# Designing a nanobody against an N-acetyltransferase

Target, an N-acetyltransferase: MALRVADNPGKSRFEIFDAAEEGGAEEVAGFAEYHLYRDQIAFIHTEVDPRFGGRGLGGALARAALDAARERELAVLPFCPFIRGWIGKHPEYVDLVPEGERPRFGF

Starting nanobody, numbered sequentially along its chain: QLQLVESGGGLVQAGGSLRLSCTASGSNYDMGWFRQGPGKEREFVAYIMGIGNSTYYADSVKGRFTISRDNAKNTLYLQMNSLKSEDTAVYYCAAFPVSGDDASTVWGKGTRVTVSS

A model of the two together, with the target as the first chain:
């Protein structure tokens, strides 16, 4: 069974998928909802479905979403408290937050 | 356990105003308003951080809606001005507690807003 994170721009969110059920279909186990404006991505709402809780999916989702933002040269505004807290635990990602915005998010 | 109770919805004419309230049983959470129009998916409206009270708005409501909170009353507000028919929706209060490595959302039951022309 494999974990996968994919961008779903139609719903403005990154989605993390858990193990395929019978028939090969993956389930969305969590998501990080965002709002894009110019060269910025604001993360506003993150959830992991409680059925899949306790498996590190939130951290995997945060890492993949932030890595994607870096690859796309997007500045990050982490309003979502989960992703903001995750950045705090992984300070190598603070550079994604514009320097002038860092005090606003506690960096 | 965190509980959210919305109020303030109703029928209003286009161009009018309403103020929604959401009473929380706790404090210092990041909170927000979302809405779901007829036949549509739930969409983000406004966000306020629990610490520092920084705010963020969906483009469709910016300049017309104001999110705020009164921590003494554990109450979140959404002031909605210059209402349009497309603002018709069930409005949900949300809180975003963080627990360990998992993220969760607590939702209110919603309050219905109908904007008539």
């Amino acid at each position: 069974m494999a974990l996968r994170v994919a961008d779903n721009p139609g719903k403005s969110r990154f989605e993390i998928f858990d193990a395929a059920e019978e028939g090969g279909a993956e389930e969305v186990a969590g998501f990080a909802e965002y709002h894009l404006y110019r060269d910025q991505i604001a993360f506003i709402h993150t959830e992991v479905d409680p059925r899949f809780g306790g498996r590190g999916l939130g951290g995997a989702l945060a890492r993949a979403a932030l890595d994607a933002a870096r690859e796309r040269e997007l500045a990050v505004l982490p309003f979502c408290p989960f992703i903001r807290g995750w950045i705090g635990k992984h300070p190598e990602y603070v550079d994604l937050v514009p320097e002038g915005e860092r005090p606003r998010f506690g960096f | 356990q965190l509980q959210l109770v919305e109020s303030g919805g109703g029928l209003v004419q286009a161009g009018g105003s309403l103020r929604l309230s959401c009473t929380a049983s706790g404090s210092n959470y990041d909170m927000g308003w979302f809405r779901q129009g007829p036949g549509k998916e739930r969409e983000f409206v406004a966000y306020i951080m629990g610490i520092g009270n920084s705010t963020y708005y969906a483009d469709s409501v910016k300049g017309r809606f104001t999110i705020s909170r009164d921590n003494a009353k554990n109450t979140l507000y959404l002031q909605m001005n210059s209402l349009k028919s497309e603002d018709t929706a069930v409005y949900y209060c949300a809180a975003f507690p963080v627990s360990g490595d998992d993220a969760s959302t607590v939702w209110g039951k919603g309050t219905r807003v109908t904007v008539s022309s």

Every structure and outcome here is a computational prediction about the interface, not a measurement.

## The target's strands and neighbouring loops

Problem: Step 1 makes T55Q and T105H. Binder Thr55, in CDR2, hydrogen-bonds through its backbone to target Arg104, while Thr105, in CDR3, bonds to His45 and Glu47 on a target strand. How do larger polar residues fare?

Solution: The variant comes out far behind the start in the prediction. It has no reliable docking position, so neither mutation can be singled out. The starting design remains the current lead.

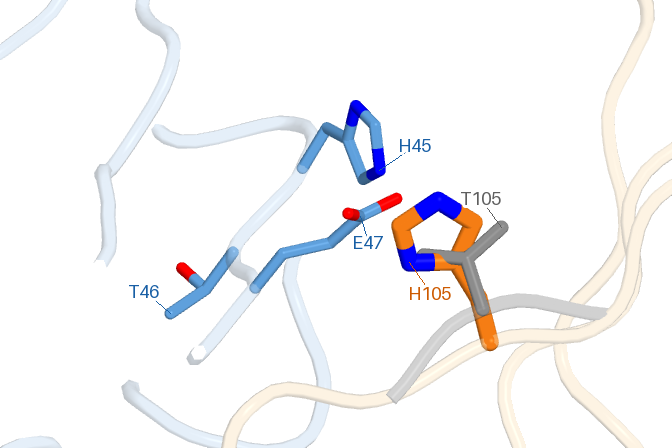
T105H overlaid on the earlier pose, with the old side chain gray, the new one orange, and target His45, Thr46 and Glu47 blue. Each close-up shows one of several predicted models, with close polar atoms joined by dashes; the text goes by what most predictions agree on, which may be fewer bonds.

Problem: Step 2 pairs Y56V with S104P. Binder Tyr56 hydrogen-bonds to target His35 and rests against it, Ala42, Ile44 and Phe79; binder Ser104 grazes target Thr46. What follows?

Solution: A large predicted loss, with the binder's placement uncertain. Valine may be too short to cover that patch, or proline may distort CDR3.

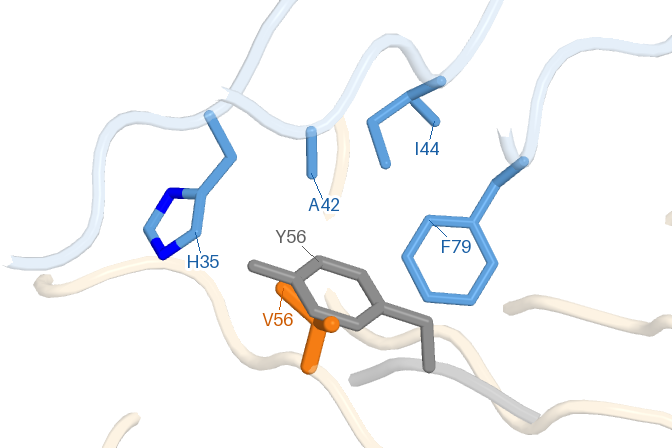
Y56V beside target His35, Ala42, Ile44 and Phe79.

Problem: Step 3 tries G50R and D102F. Binder Gly50 has no consistent target partner, and Asp102 only brushes target Gly53, Gly54 and Phe82. Which way does the prediction move?

Solution: It comes out ahead, and both mutations enter the current lead. Arg50 finds no steady partner, while Phe102 lies against target Pro50 and Gly53. An aromatic ring plausibly suits this loop's proline and exposed backbone, though Arg50 could contribute indirectly.

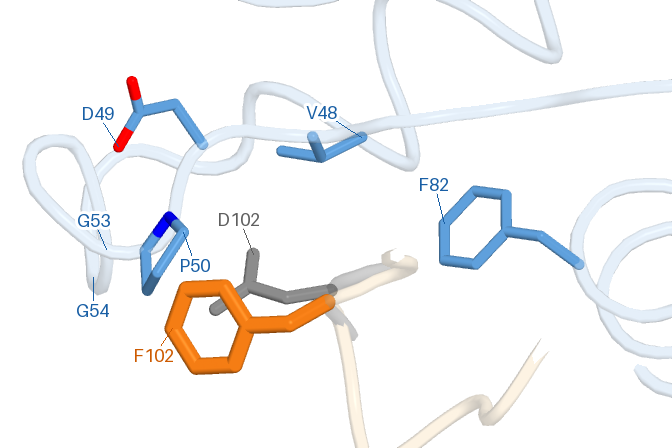
D102F near target Pro50, Gly53, Gly54 and Phe82.

Problem: Step 4 combines Y56S and T105I. Binder Tyr56 covers the target patch around His35, and Thr105 now touches and hydrogen-bonds to target Glu47. What if one shrinks and the other turns nonpolar?

Solution: Predicted affinity is much lower, and no dependable complex emerges. Serine probably leaves the patch uncovered, and isoleucine's side chain cannot hydrogen-bond.

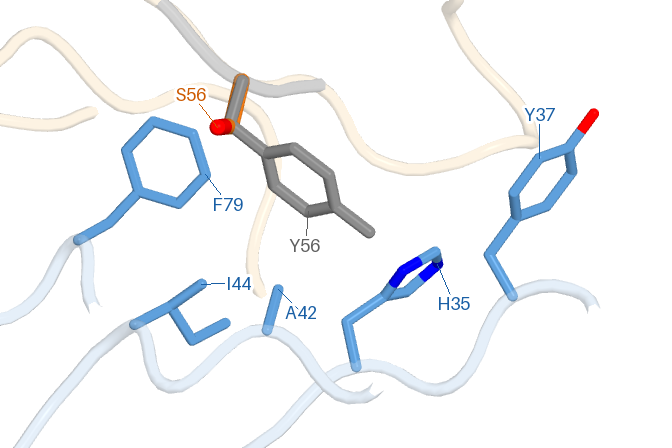
Y56S overlaid on the earlier pose, near target His35, Ile44 and Phe79.

Problem: Step 5, T55Y with Y56N, shifts the binder's tyrosine from the position facing target His35 to the one whose backbone bonds to target Arg104. What does the move do?

Solution: It falls far behind in the prediction, without a trustworthy pose. A ring next door apparently cannot replace the original.

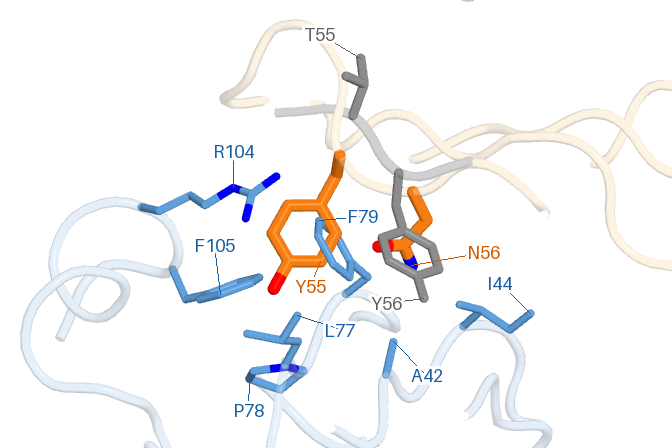
T55Y and Y56N overlaid on the earlier pose, near target Ile44, Phe79 and Arg104.

## Around the binder's CDR3

Problem: Step 6 makes N28S in CDR1 and P97K in CDR3. Neither original residue holds a lasting contact with the target. What would you expect?

Solution: A predicted gain, so both are carried forward. Neither new residue makes steady contact, but binder Asp101 gains hydrogen bonds to the backbone of target Leu57 and Gly58. Binder Ala103 also settles against target Glu47 as Thr105 loses its packing there. Removing proline may let CDR3 bring its aspartate to the start of a helix, where free backbone NH groups welcome negative charge, but neither mutation is tested alone.

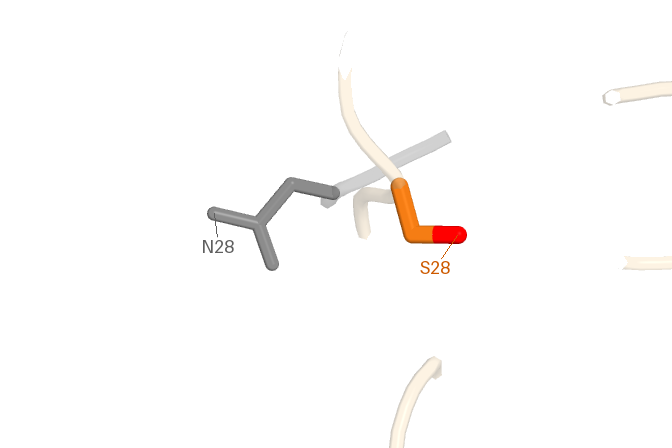
N28S, with no target residue near enough to draw.

Problem: Step 7 introduces Y56L and G100I. Binder Tyr56 spans target His35, Ala42, Ile44 and Phe79, while Gly100 skims target Phe82. How do aliphatic side chains compare?

Solution: They come out far behind in the prediction. Leu56 retains only target Phe79, and Ile100 merely grazes target Phe82 and Lys89. Binder Asp101 loses its helix bonds, suggesting that bulk at position 100 shifts CDR3.

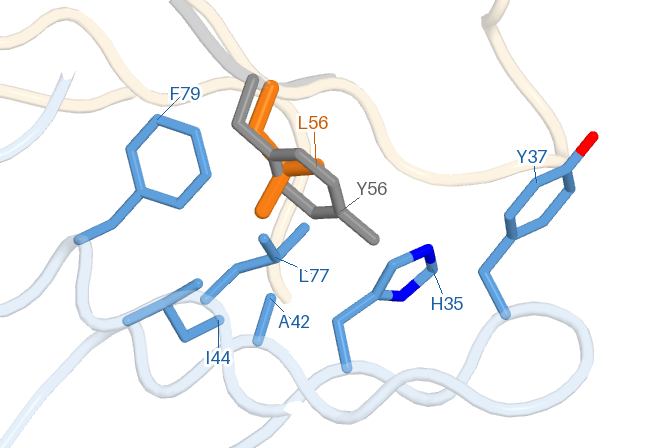
Y56L among target His35, Ala42, Ile44 and Phe79.

Problem: Step 8 brings V98L and T105H. Binder Val98 sits against Pro81 and Phe82 on a target helix, and Thr105 bonds to target His45 and Glu47. What does enlarging both do?

Solution: Predicted affinity is far lower. Leu98 keeps valine's partners, but His105 engages target His45 without Glu47, and binder Tyr56 loses target Ile44. Threonine's compact hydroxyl may bridge the strand better, though leucine could share the blame.

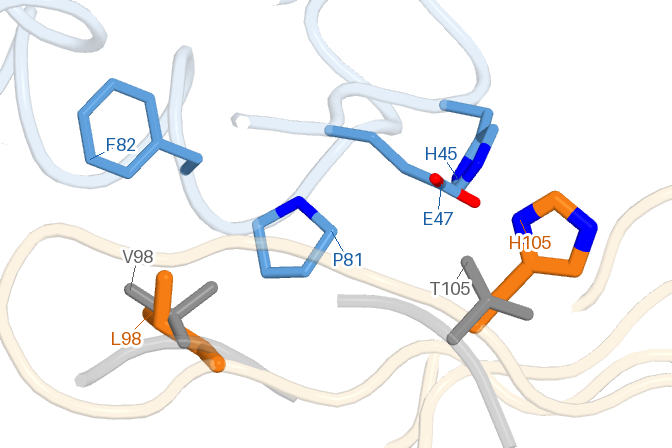
V98L and T105H with target His45, Glu47, Pro81 and Phe82.

## The surface near target Phe79 and Arg104

Problem: Step 9 tests M49F and F96Y. Binder Met49 contacts target Phe79, Arg84 and Phe105; binder Phe96 contacts target His45 and Pro81. What comes of adding a ring and a hydroxyl?

Solution: The predicted loss is large. Both keep their partners, and Tyr96 adds a hydrogen bond to the backbone of target Ile44. However, binder Asp30, Ser54 and Asp101 each lose packing, so the added bulk may unsettle the surrounding fit.

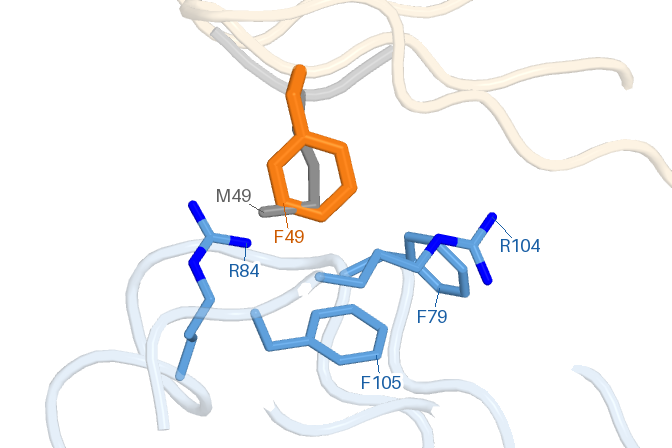
M49F beside target Phe79, Arg84, Arg104 and Phe105.

Problem: Step 10 makes S54A and S104L. Binder Ser54 touches and hydrogen-bonds to target Arg104, while binder Ser104 brushes target Thr46 and Glu47. How much do these hydroxyls matter?

Solution: The prediction is about level, and the current lead stays. Ala54 still touches target Arg104 without the bond, and Leu104 reaches target Pro50. Either both changes matter little or they offset each other.

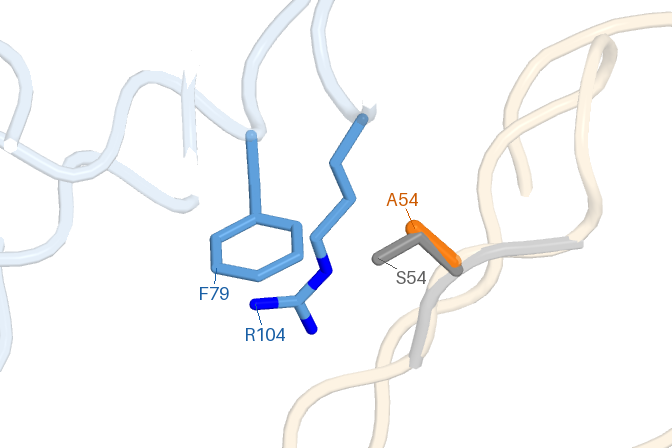
S54A near target Phe79 and Arg104.

Problem: Step 11 pairs T55I with G100L. Binder Thr55 holds target Arg104 through a backbone bond, and Gly100 lightly meets target Phe82. Is predicted affinity higher, lower or unchanged?

Solution: It is lower in the prediction. Ile55 preserves the bond and Leu100 only skims target Phe82 and Lys89, while binder Asp101 loses its hold on target Gly56 and Leu57. As in step 7, replacing glycine may disturb the adjacent aspartate.

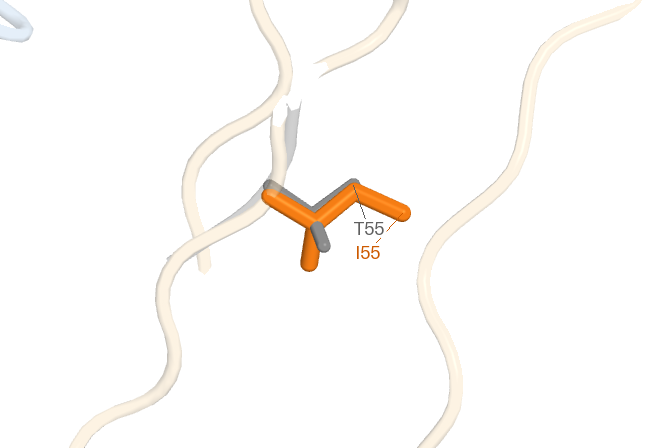
T55I, with no target residue within drawing range.

## The target's sheet and its edges

Problem: Step 12 installs Y56D and S104D. Binder Tyr56 lies across the target's His35 patch, and Ser104 grazes target Thr46 and Glu47. How is negative charge received?

Solution: With a large predicted loss. Asp56 hydrogen-bonds to target His35 and Tyr37 but gives up Ala42 and Ile44, while Asp104 sits near the likewise negative target Glu47. Lost nonpolar contact and repulsion probably outweigh the added bond.

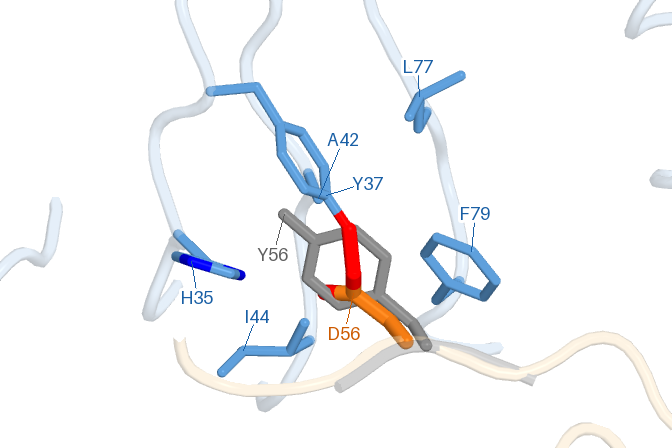
Y56D among target His35, Tyr37, Ile44 and Phe79.

Problem: Step 13 makes Y47A and S104T. Binder framework residue Tyr47 leans on target Ile44 and Phe79 and bonds to the latter's backbone; binder Ser104 has only glancing contact with target Thr46 and Glu47. What happens?

Solution: The variant comes out ahead in the prediction and becomes the current lead. Ala47 has no stable contact, binder Met49 loses target Phe79, and Thr104 meets target Pro50. The contacts do not readily explain this, since reaching Pro50 brings no net gain in step 10.

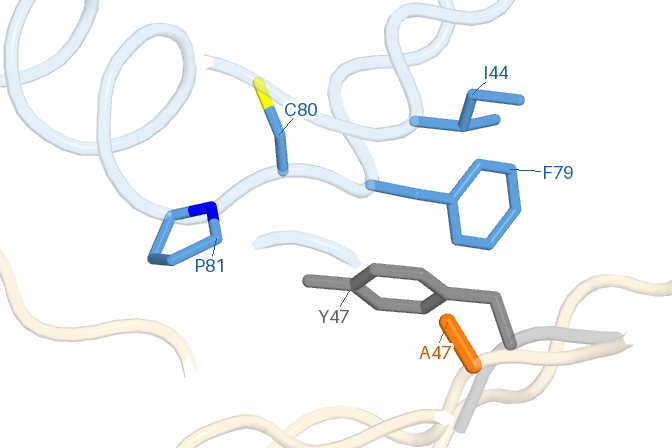
Y47A near target Ile44, Phe79, Cys80 and Pro81.

Problem: Step 14 tries T55F and Y56L. Binder Thr55 still bonds to target Arg104, and Tyr56 still covers the patch around target His35. How does a more hydrophobic pair do?

Solution: It comes out behind in the prediction. Phe55 keeps the backbone bond, but Leu56 touches only target Phe79, suggesting that hydrophobicity cannot replace tyrosine's reach and hydroxyl.

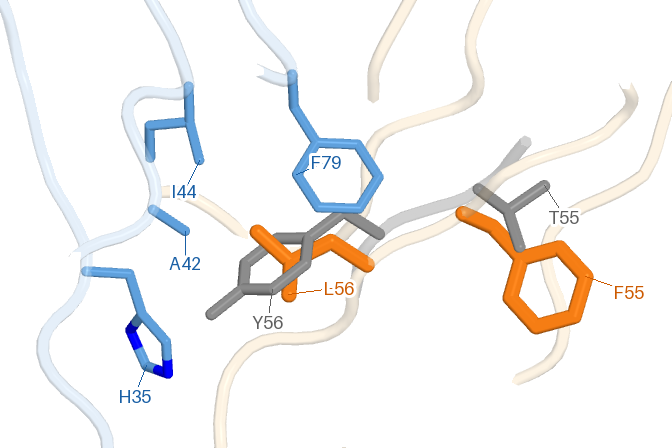
T55F and Y56L with target His35, Ala42, Ile44 and Phe79.

Problem: Step 15 combines F102N and A103G. Binder Phe102 rests on target Pro50 and Gly53. Ala103 nestles among target Thr46, Glu47 and Phe82, pairing backbones with Val48. What do smaller residues do here?

Solution: Predicted affinity is far lower, and the binder cannot be placed reliably. Lost nonpolar surface and a more flexible CDR3 are both plausible causes.

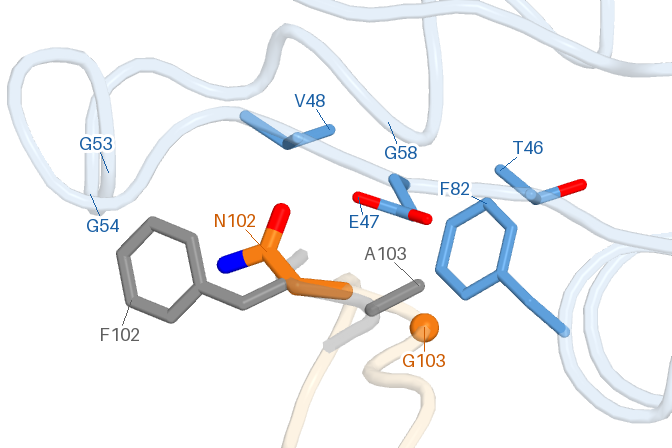
F102N and A103G near target Thr46, Val48, Gly53 and Phe82.

Problem: Step 16 makes F96Y and T105S. Binder Phe96 touches target His45 and Pro81, and Thr105 bonds to target His45 and Glu47. What follows from adding a hydroxyl and removing a methyl?

Solution: A large predicted loss. Both positions keep their contacts, which leaves it unexplained. F96Y also appears in step 9, making it a suspect, though it is never isolated.

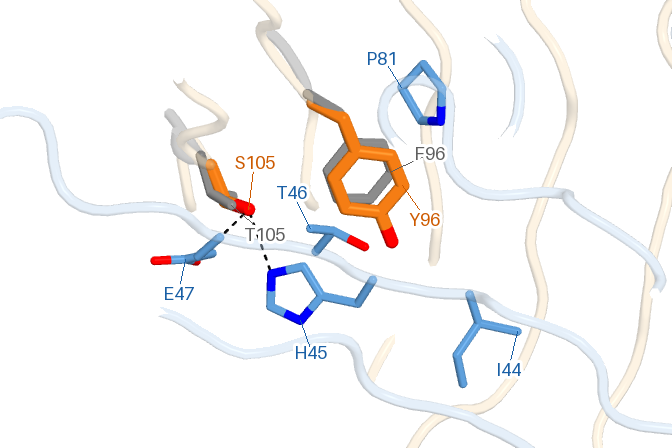
F96Y and T105S beside target His45, Glu47 and Pro81.

Problem: Step 17 joins S54G with Y56L. Binder Ser54 bonds to target Arg104, and Tyr56 contacts target His35, Ala42, Ile44 and Phe79. Where does this pair land?

Solution: Behind the current lead in the prediction. Gly54 only brushes target Phe79 and Arg104, while Leu56 contacts target Ile44 and Phe79 but misses His35 and Ala42. The lost hydrogen bonds probably contribute.

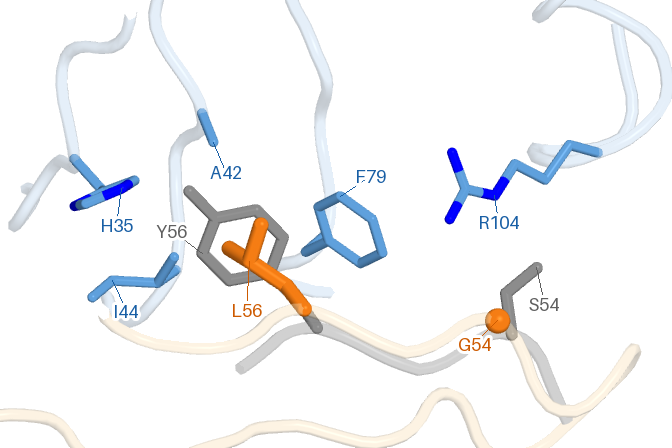
S54G and Y56L with target His35, Ile44, Phe79 and Arg104.

## The whole interface

The best design is that of step 13, carrying N28S, Y47A, G50R, P97K, D102F and S104T. It comes out far ahead of the start in the prediction, with a confidently modelled interface.

Final nanobody: QLQLVESGGGLVQAGGSLRLSCTASGSSYDMGWFRQGPGKEREFVAAIMRIGNSTYYADSVKGRFTISRDNAKNTLYLQMNSLKSEDTAVYYCAAFKVSGDFATTVWGKGTRVTVSS

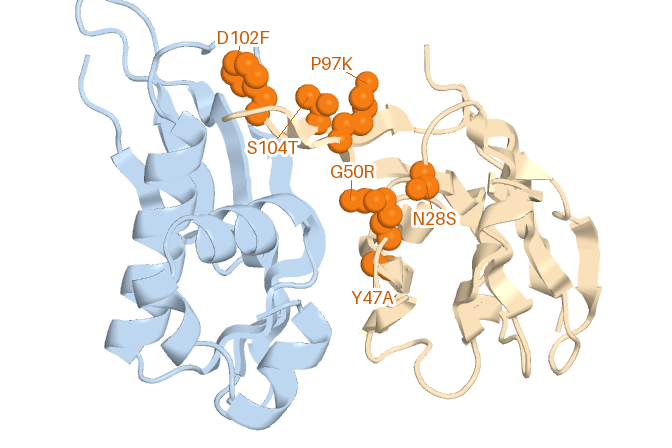
The final complex, with the target pale blue, the binder pale orange and side chains that differ from the start as orange spheres.

What does this target want? The predictions favor tyrosine at binder position 56, with its ring over target Ala42, Ile44 and Phe79 and a hydrogen bond to His35. Every variant replacing it falls behind, although each carries a second mutation. With the same caveat, they favor Phe96 against target His45 and Pro81, and Thr105 bridging target His45 and Glu47.

Elsewhere in CDR3, the favored design places compact, nonpolar Val98 on target Pro81 and Phe82, acidic Asp101 at the start of a target helix, aromatic Phe102 on the target's Pro50 loop, and small Ala103 beside target Val48. Binder Tyr47 appears dispensable.

The predictions discourage bulk at binder position 100 and negative charge near target Glu47. They also suggest judging an added hydrogen bond by what happens to the packing around it.